Substitutions in a minibinder against a pyridoxamine 5'-phosphate oxidase family protein

A tryptophan, with its broad indole ring, is the most distinctive residue of this site, which is built largely from loops. The target is a pyridoxamine 5'-phosphate oxidase family protein from a Geodermatophilaceae bacterium, possibly a single domain of it, and the binder has 66 residues. All structures and binding effects here are computed, not measured.

Target sequence: MEPVADRPFMPGYGVPAEGGDLLPFSYAEQRLTEAVNYWLSTVAPDGAPHLMPVWAVWLDGTAQFSTGSESRKTKNLRAEPRCTIAPQCSNDAELVVVEGHARQVRASGLPAFAAAVEAKYSFDMSGMLDQPVFAVVPGKIIALDETFSAHATRWTFPGRSRS

Starting binder: MKTDEELLKEIEEHLAYNLQGFNQQFGPEDYDPDDYTPEEVIEIVAKAFEKFSKSAEKSLEKKFGQ

Structure prediction before any mutation:
Amino acid sequence: MEPVADRPFMPGYGVPAEGGDLLPFSYAEQRLTEAVNYWLSTVAPDGAPHLMPVWAVWLDGTAQFSTGSESRKTKNLRAEPRCTIAPQCSNDAELVVVEGHARQVRASGLPAFAAAVEAKYSFDMSGMLDQPVFAVVPGKIIALDETFSAHATRWTFPGRSRS
Amino acid sequence: MKTDEELLKEIEEHLAYNLQGFNQQFGPEDYDPDDYTPEEVIEIVAKAFEKFSKSAEKSLEKKFGQ
Repeated sequence: MEPVADRPFMPGYGVPAEGGDLLPFSYAEQRLTEAVNYWLSTVAPDGAPHLMPVWAVWLDGTAQFSTGSESRKTKNLRAEPRCTIAPQCSNDAELVVVEGHARQVRASGLPAFAAAVEAKYSFDMSGMLDQPVFAVVPGKIIALDETFSAHATRWTFPGRSRS
Repeated sequence: MKTDEELLKEIEEHLAYNLQGFNQQFGPEDYDPDDYTPEEVIEIVAKAFEKFSKSAEKSLEKKFGQ
């Protein structure tokens, strides 16, 4: 349940091998919660990268968003659920990247998603829940702050790999 | 207490913000022209926008109607 925190593998970038200066997981969660815009990267059927902005909410340890059922984001995720999502942080020097896989949120989870969107964006999502909602389930999260390498932290989520 | 001008500016900003979100989530730029004609994309987006419009009205009323 709790992610395992350590250093990202970034040889040559001055990341300390060990140290007590790892970022707390709340650093990542705050930025994943507070960002307005997120960048979502998906894989097209021919392997091409696709990058689009989305609105998202951080809910139940996942980044959740809605998009059109026939959109390229949806088609890509249905064919290849592995993806990345990153909040556009208000401070340029603060970086958070989520690597994981998308799953479609089931009907029982849609009220919580709609409530979170309304709380965050002041937008009543209830009339648009016929569109798919995806949850990006993290396998790994990496964060940097203004020190770049000194505090670089990776969180690994055991048992969340897509099978 | 807000002036009428301040209130109208806040309403304008809220609508612009909602339209940006709609375009990012449901807008035409995310439809592949190899898969869809412009007419097909117009129909898909217009249906989504009709629902968005009802949601935006509710959101305006909740945020500014009191």

Each variant is made from, and compared with, the best design so far, called the parent. The first parent is the starting binder, which has no reliable placement on the target.

1. Y31T, in the binder's loop, is predicted to weaken binding. A large aromatic side chain becomes a short, branched one. Neither design docks convincingly, so contacts cannot explain the difference, and the tyrosine stays.

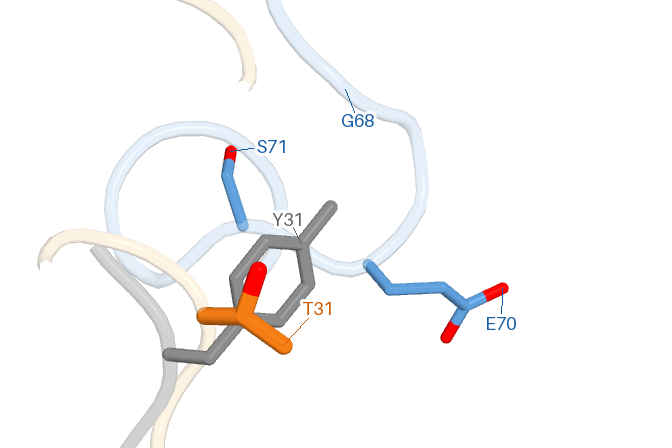
Y31T near target G68, E70 and S71, with the old side chain in gray, the new one in orange and target residues in blue. Here and below, any dashes link polar atoms that lie close in one sampled model; the text follows the consensus of the predictions, so the two can differ.

2. With Q24L, in the binder's first helix, computed binding is essentially unchanged. Leucine gives up the amide's ability to form hydrogen bonds, but with both placements uncertain there are no contacts to compare. The parent is kept.

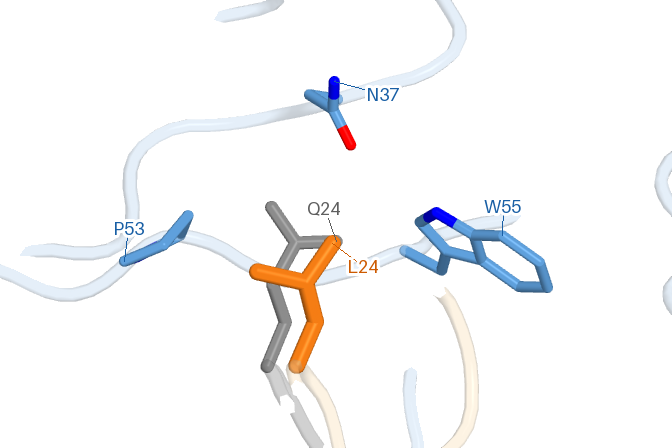
Q24L beside target N37, P53 and W55.

3. E29A, in the binder's loop, is expected to enhance affinity. The binder now takes up a defined position, in which A29 only grazes target M52. So faint a contact hardly explains the gain; removing a negative charge may instead help the loop settle against the target. This variant becomes the parent.

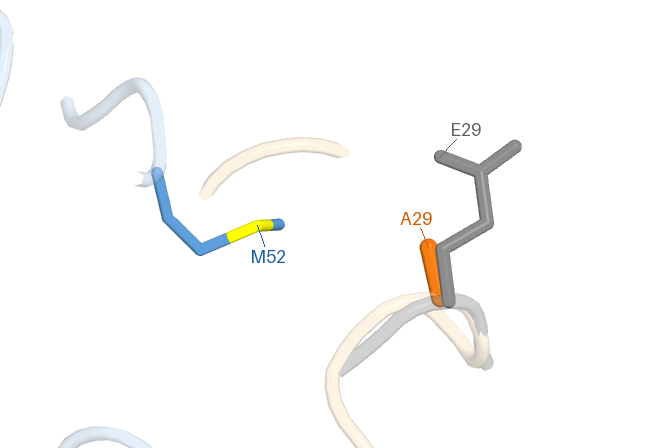
E29A next to target M52.

4. Y17F, in the first helix, leaves predicted binding about where it was. Either ring rests against target V36, W55 and Y121, which suggests that the hydroxyl adds little on this nonpolar patch. Binder K51 and K58 pick up contacts with target D130 and D124, respectively, without evident benefit. The substitution is not adopted.

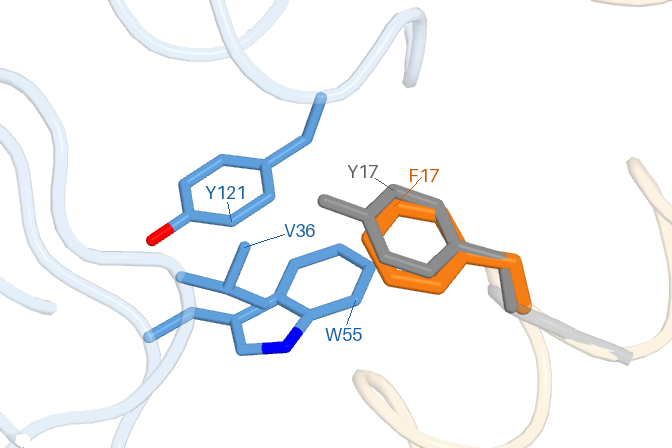
Y17F among target V36, W55 and Y121.

5. Computed binding goes down sharply when F26L (first helix), Y36G (loop) and A48L (second helix) are combined. In the parent, binder F26 nestles against target S66, T67, M128 and Q131, binder Y36 hydrogen-bonds to target E70 and K75, and binder A48 brushes target M128. The variant loses two aromatic rings and no longer docks reliably. No single substitution can be blamed, and none is kept.

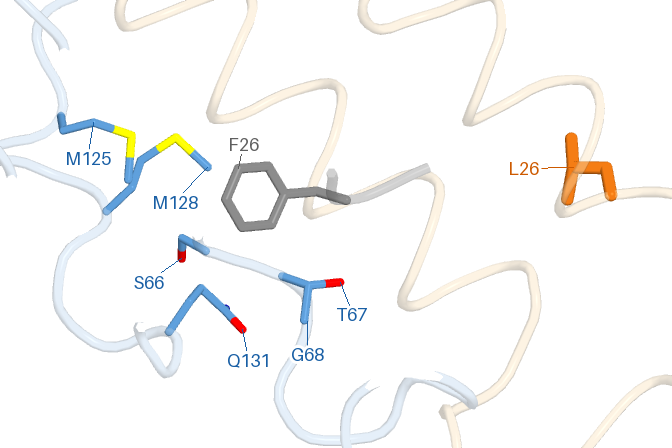
F26L, laid onto the earlier design's pose, with target S66, T67, G68, M125, M128 and Q131.

6. The loop substitution D30Q is predicted to weaken binding greatly. Binder D30 hydrogen-bonds to target H50 and to the backbone of R72 and K73, forms a salt bridge with K73, and lies against M52 and S71. With glutamine, the placement becomes uncertain. A short, negative side chain seems to suit this positively charged spot far better than a longer, neutral one, and D30 remains.

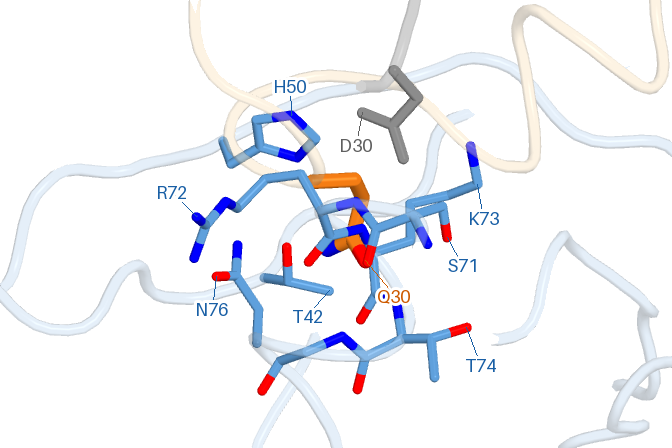
D30Q, laid onto the earlier design's pose, with target residues including H50, S71, R72 and K73.

7. F26S is expected to reduce affinity. The ring that lay against target S66, T67, M128 and Q131 gives way to a small polar group, and the binder loses its defined position. Serine probably leaves that surface uncovered. The parent stands.

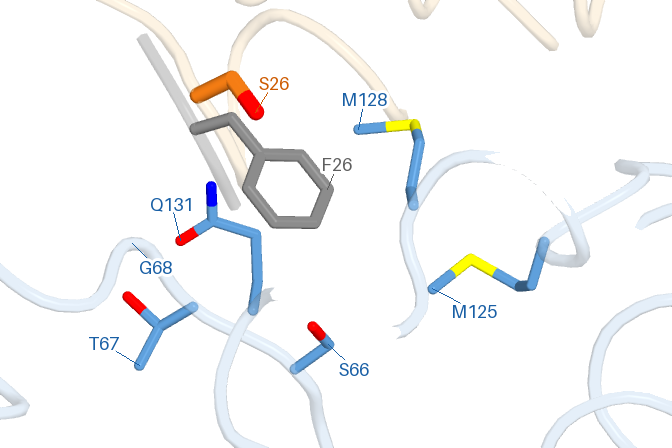
F26S with target S66, T67, G68, M125, M128 and Q131.

8. Computed binding also goes down with F26V. Valine is nonpolar, yet the model again cannot place the binder with confidence. Hydrophobicity alone appears insufficient: spanning the gap from target S66 and T67 to M128 and Q131 may take a larger side chain. F26 is retained.

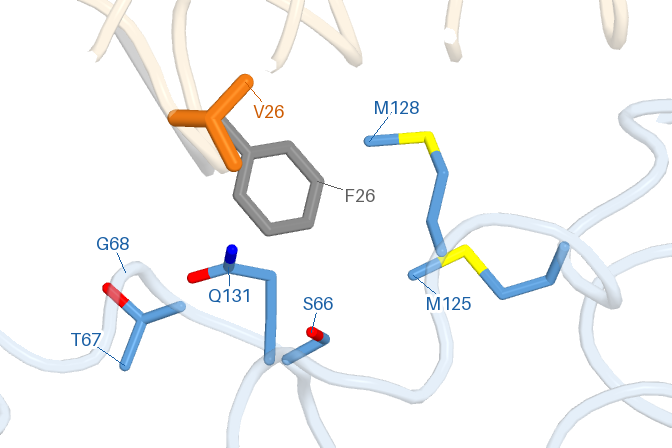
F26V facing target S66, T67, G68, M125, M128 and Q131.

9. Together, Q24E, Y31F and F52I are predicted to weaken binding severely. In the parent, binder Q24 hydrogen-bonds to target N37 and W55 and touches P53, binder Y31 leans on target E70 and S71, and binder F52, in the second helix, meets target F123. The variant has no dependable placement. Trading an amide for a charge, dropping a hydroxyl and losing a ring could each contribute, and all are discarded.

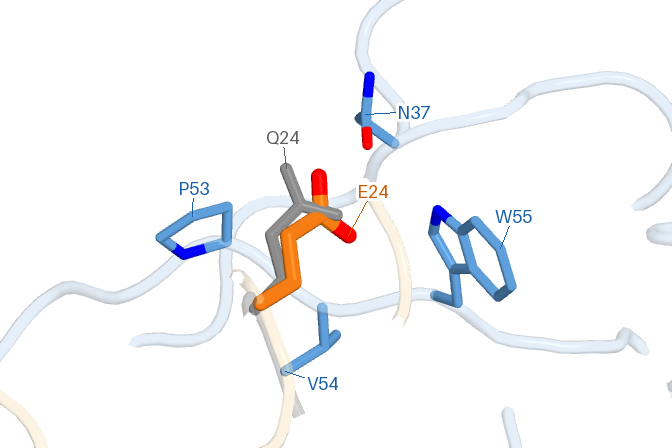
Q24E with target N37, P53, V54 and W55.

10. Shortening a side chain in the first helix, Q25N, is predicted to strengthen binding. The glutamine rested on target W55, while its backbone bonded to target T67 and G68. Asparagine gives up the G68 bond but keeps the W55 and T67 contacts, touches V54, and hydrogen-bonds to the backbone of target W55 and S66. The shorter reach apparently puts the amide where the target's main chain can pair with it. Binder K51 and F52 also gain contacts, with target D130 and M128 respectively. The new parent carries E29A and Q25N.

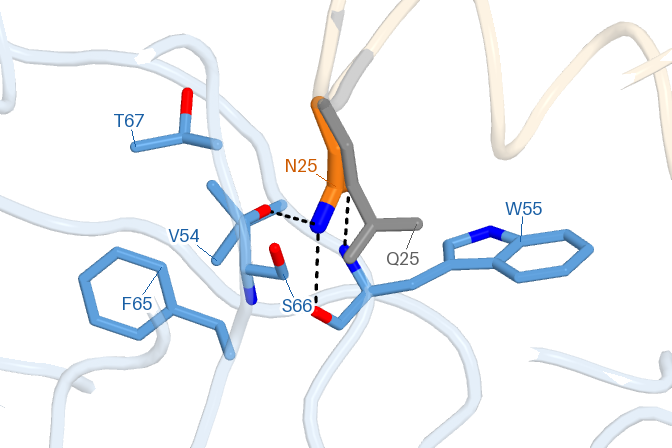
Q25N among target V54, W55, F65, S66 and T67.

11. D32L, in the loop, is expected to reduce affinity substantially. Binder D32 lies along target R72 and forms a salt bridge with it. Leucine cannot pair with that charge, a likely reason why the variant fails to dock clearly. The aspartate stays.

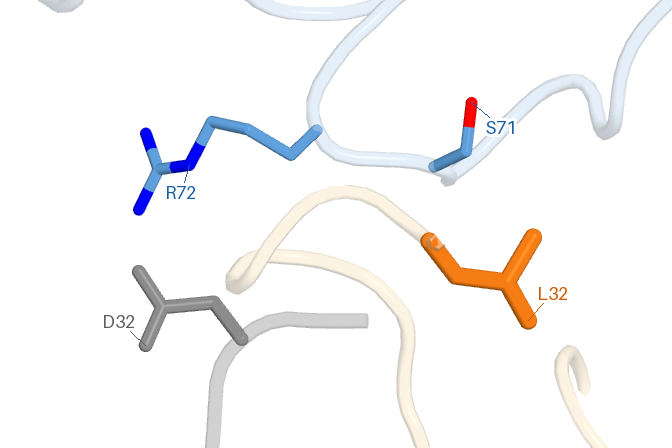
D32L, laid onto the earlier design's pose, beside target S71 and R72.

12. With Y17L, N25Y and F26M, all in the first helix, computed binding drops steeply. The binder loses the ring against target V36, W55 and Y121, the amide bonded to the target's backbone, and the F26 ring, which in this parent also reaches target M125. No trustworthy placement remains. Tyrosine may be too bulky for position 25, but the effects cannot be separated, and the parent is unchanged.

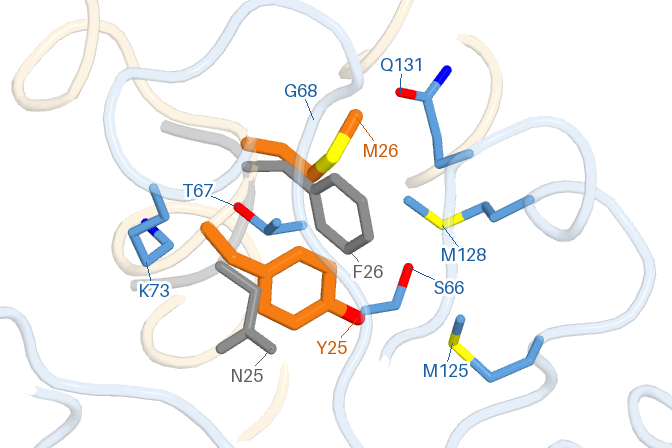
N25Y and F26M with target S66, T67, G68, K73, M125, M128 and Q131.

13. Combining Q20E and F26N in the first helix with K58E in the second is predicted to weaken binding heavily. In the parent, binder Q20 hydrogen-bonds to target N37, F26 occupies its usual niche, and K58 just reaches target D124. The variant's position is unresolved. Losing the ring fits the earlier results, though the new negative charges, one near D124, may also cost something. None is carried forward.

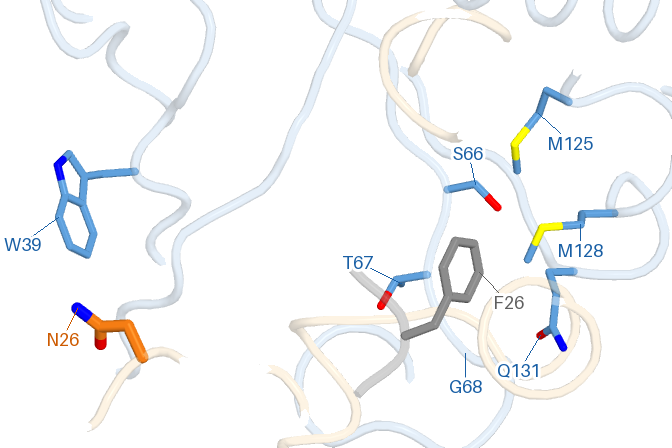
F26N, laid onto the earlier design's pose, with target residues including S66, T67, M125, M128 and Q131.

14. For D30Y, expected affinity is much lower. The binder still docks, and Y30 keeps the contact with target M52 and the main-chain hydrogen bond to R72. Gone are the bond to target H50 and the salt bridge with K73, and binder Y36 loses its hydrogen bond to target K75. As with glutamine, the likely problem is the missing compact carboxylate, so D30 is kept.

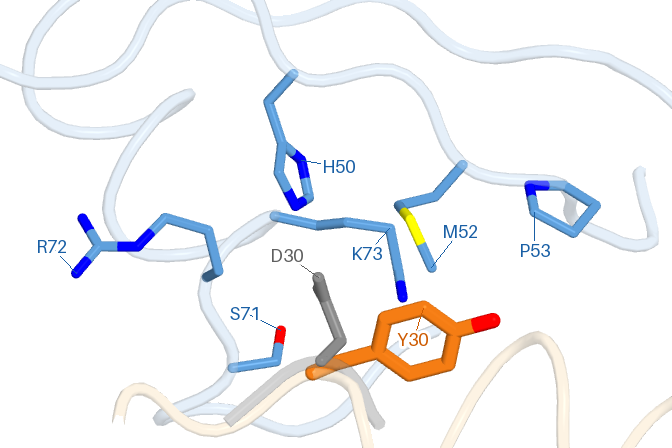
D30Y with target H50, M52, P53, S71, R72 and K73.

15. F26V, now made in the parent containing N25, sends computed binding far down. This time the variant can be placed, showing what is lost: phenylalanine touches target S66, T67, M125, M128 and Q131, whereas valine reaches only T67. That supports the inference that this position needs size. The parent holds.

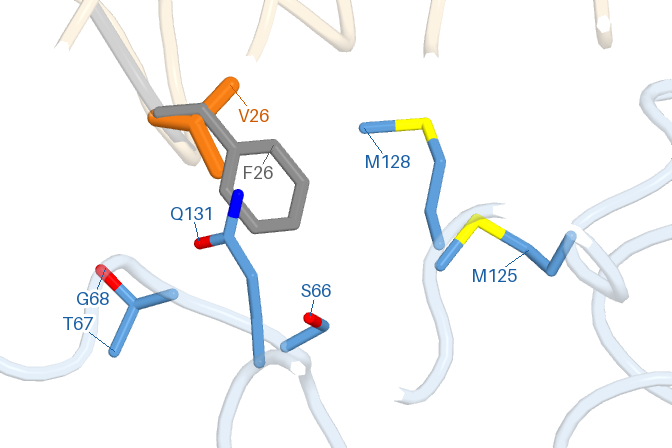
F26V near target S66, T67, G68, M125, M128 and Q131.

16. Y17F and N18M in the first helix, with Y36F in the loop, are predicted to strengthen binding greatly. Binder F17 keeps the contacts with target V36, W55 and Y121. Binder M18 meets target F123 as asparagine did, but offers that ring a nonpolar partner. Binder F36 still lies against target E70 and K75, without the tyrosine's hydrogen bonds. Elsewhere, binder H14 gains a hydrogen bond to the backbone of target S122, binder S55 and S59 gain contacts with target M128 and F123 respectively, and binder Q20 loses its bond to target N37. Y17F alone made little difference in an earlier parent, which hints at the other substitutions, but neither is tested alone. All three are kept.

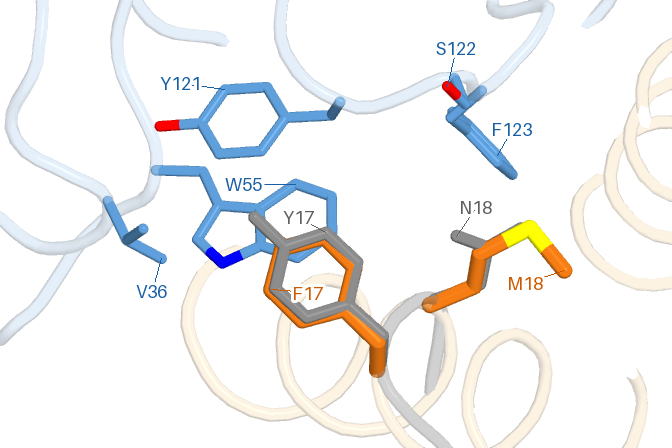
Y17F and N18M with target V36, W55, Y121, S122 and F123.

Variant 16 is the best design overall, carrying Y17F, N18M, Q25N, E29A and Y36F. Its interface is confidently modelled, and its predicted binding is far stronger than that of the starting binder.

Final binder: MKTDEELLKEIEEHLAFMLQGFNQNFGPADYDPDDFTPEEVIEIVAKAFEKFSKSAEKSLEKKFGQ

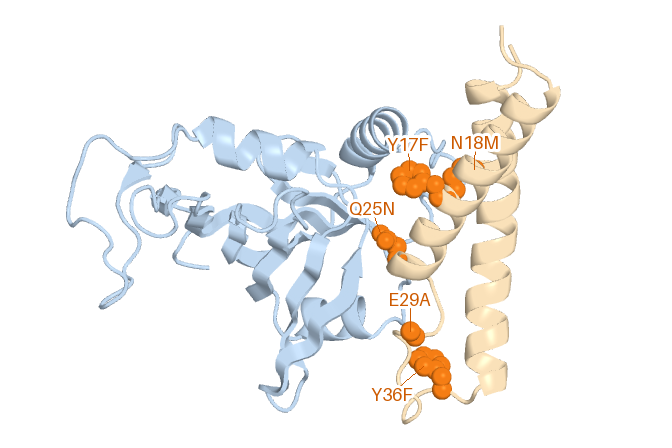
The final complex, with the target in pale blue, the binder in pale orange and side chains that differ from the start as orange spheres.

The predictions favor a binder that combines nonpolar cover with well-placed polar groups. The clearest preferences are phenylalanine at binder position 26, spanning target S66, T67, M125, M128 and Q131; aspartate at 30, against target H50, R72 and K73; and aspartate at 32, paired with target R72. Position 25 does better with asparagine, which bonds to the backbone of target W55 and S66, than with glutamine, and position 29 does better with alanine than with glutamate.

Either aromatic ring tried at binder position 17 suits target V36, W55 and Y121, and tyrosine is preferred to threonine at 31, beside target E70 and S71. Binder M18 and F52 against target F123, and binder F36 against target E70 and K75, belong to the best design, though their separate contributions are unknown. The changes to avoid, by these predictions, are shrinking the ring at 26 and replacing either carboxylate at 30 or 32 with an uncharged side chain.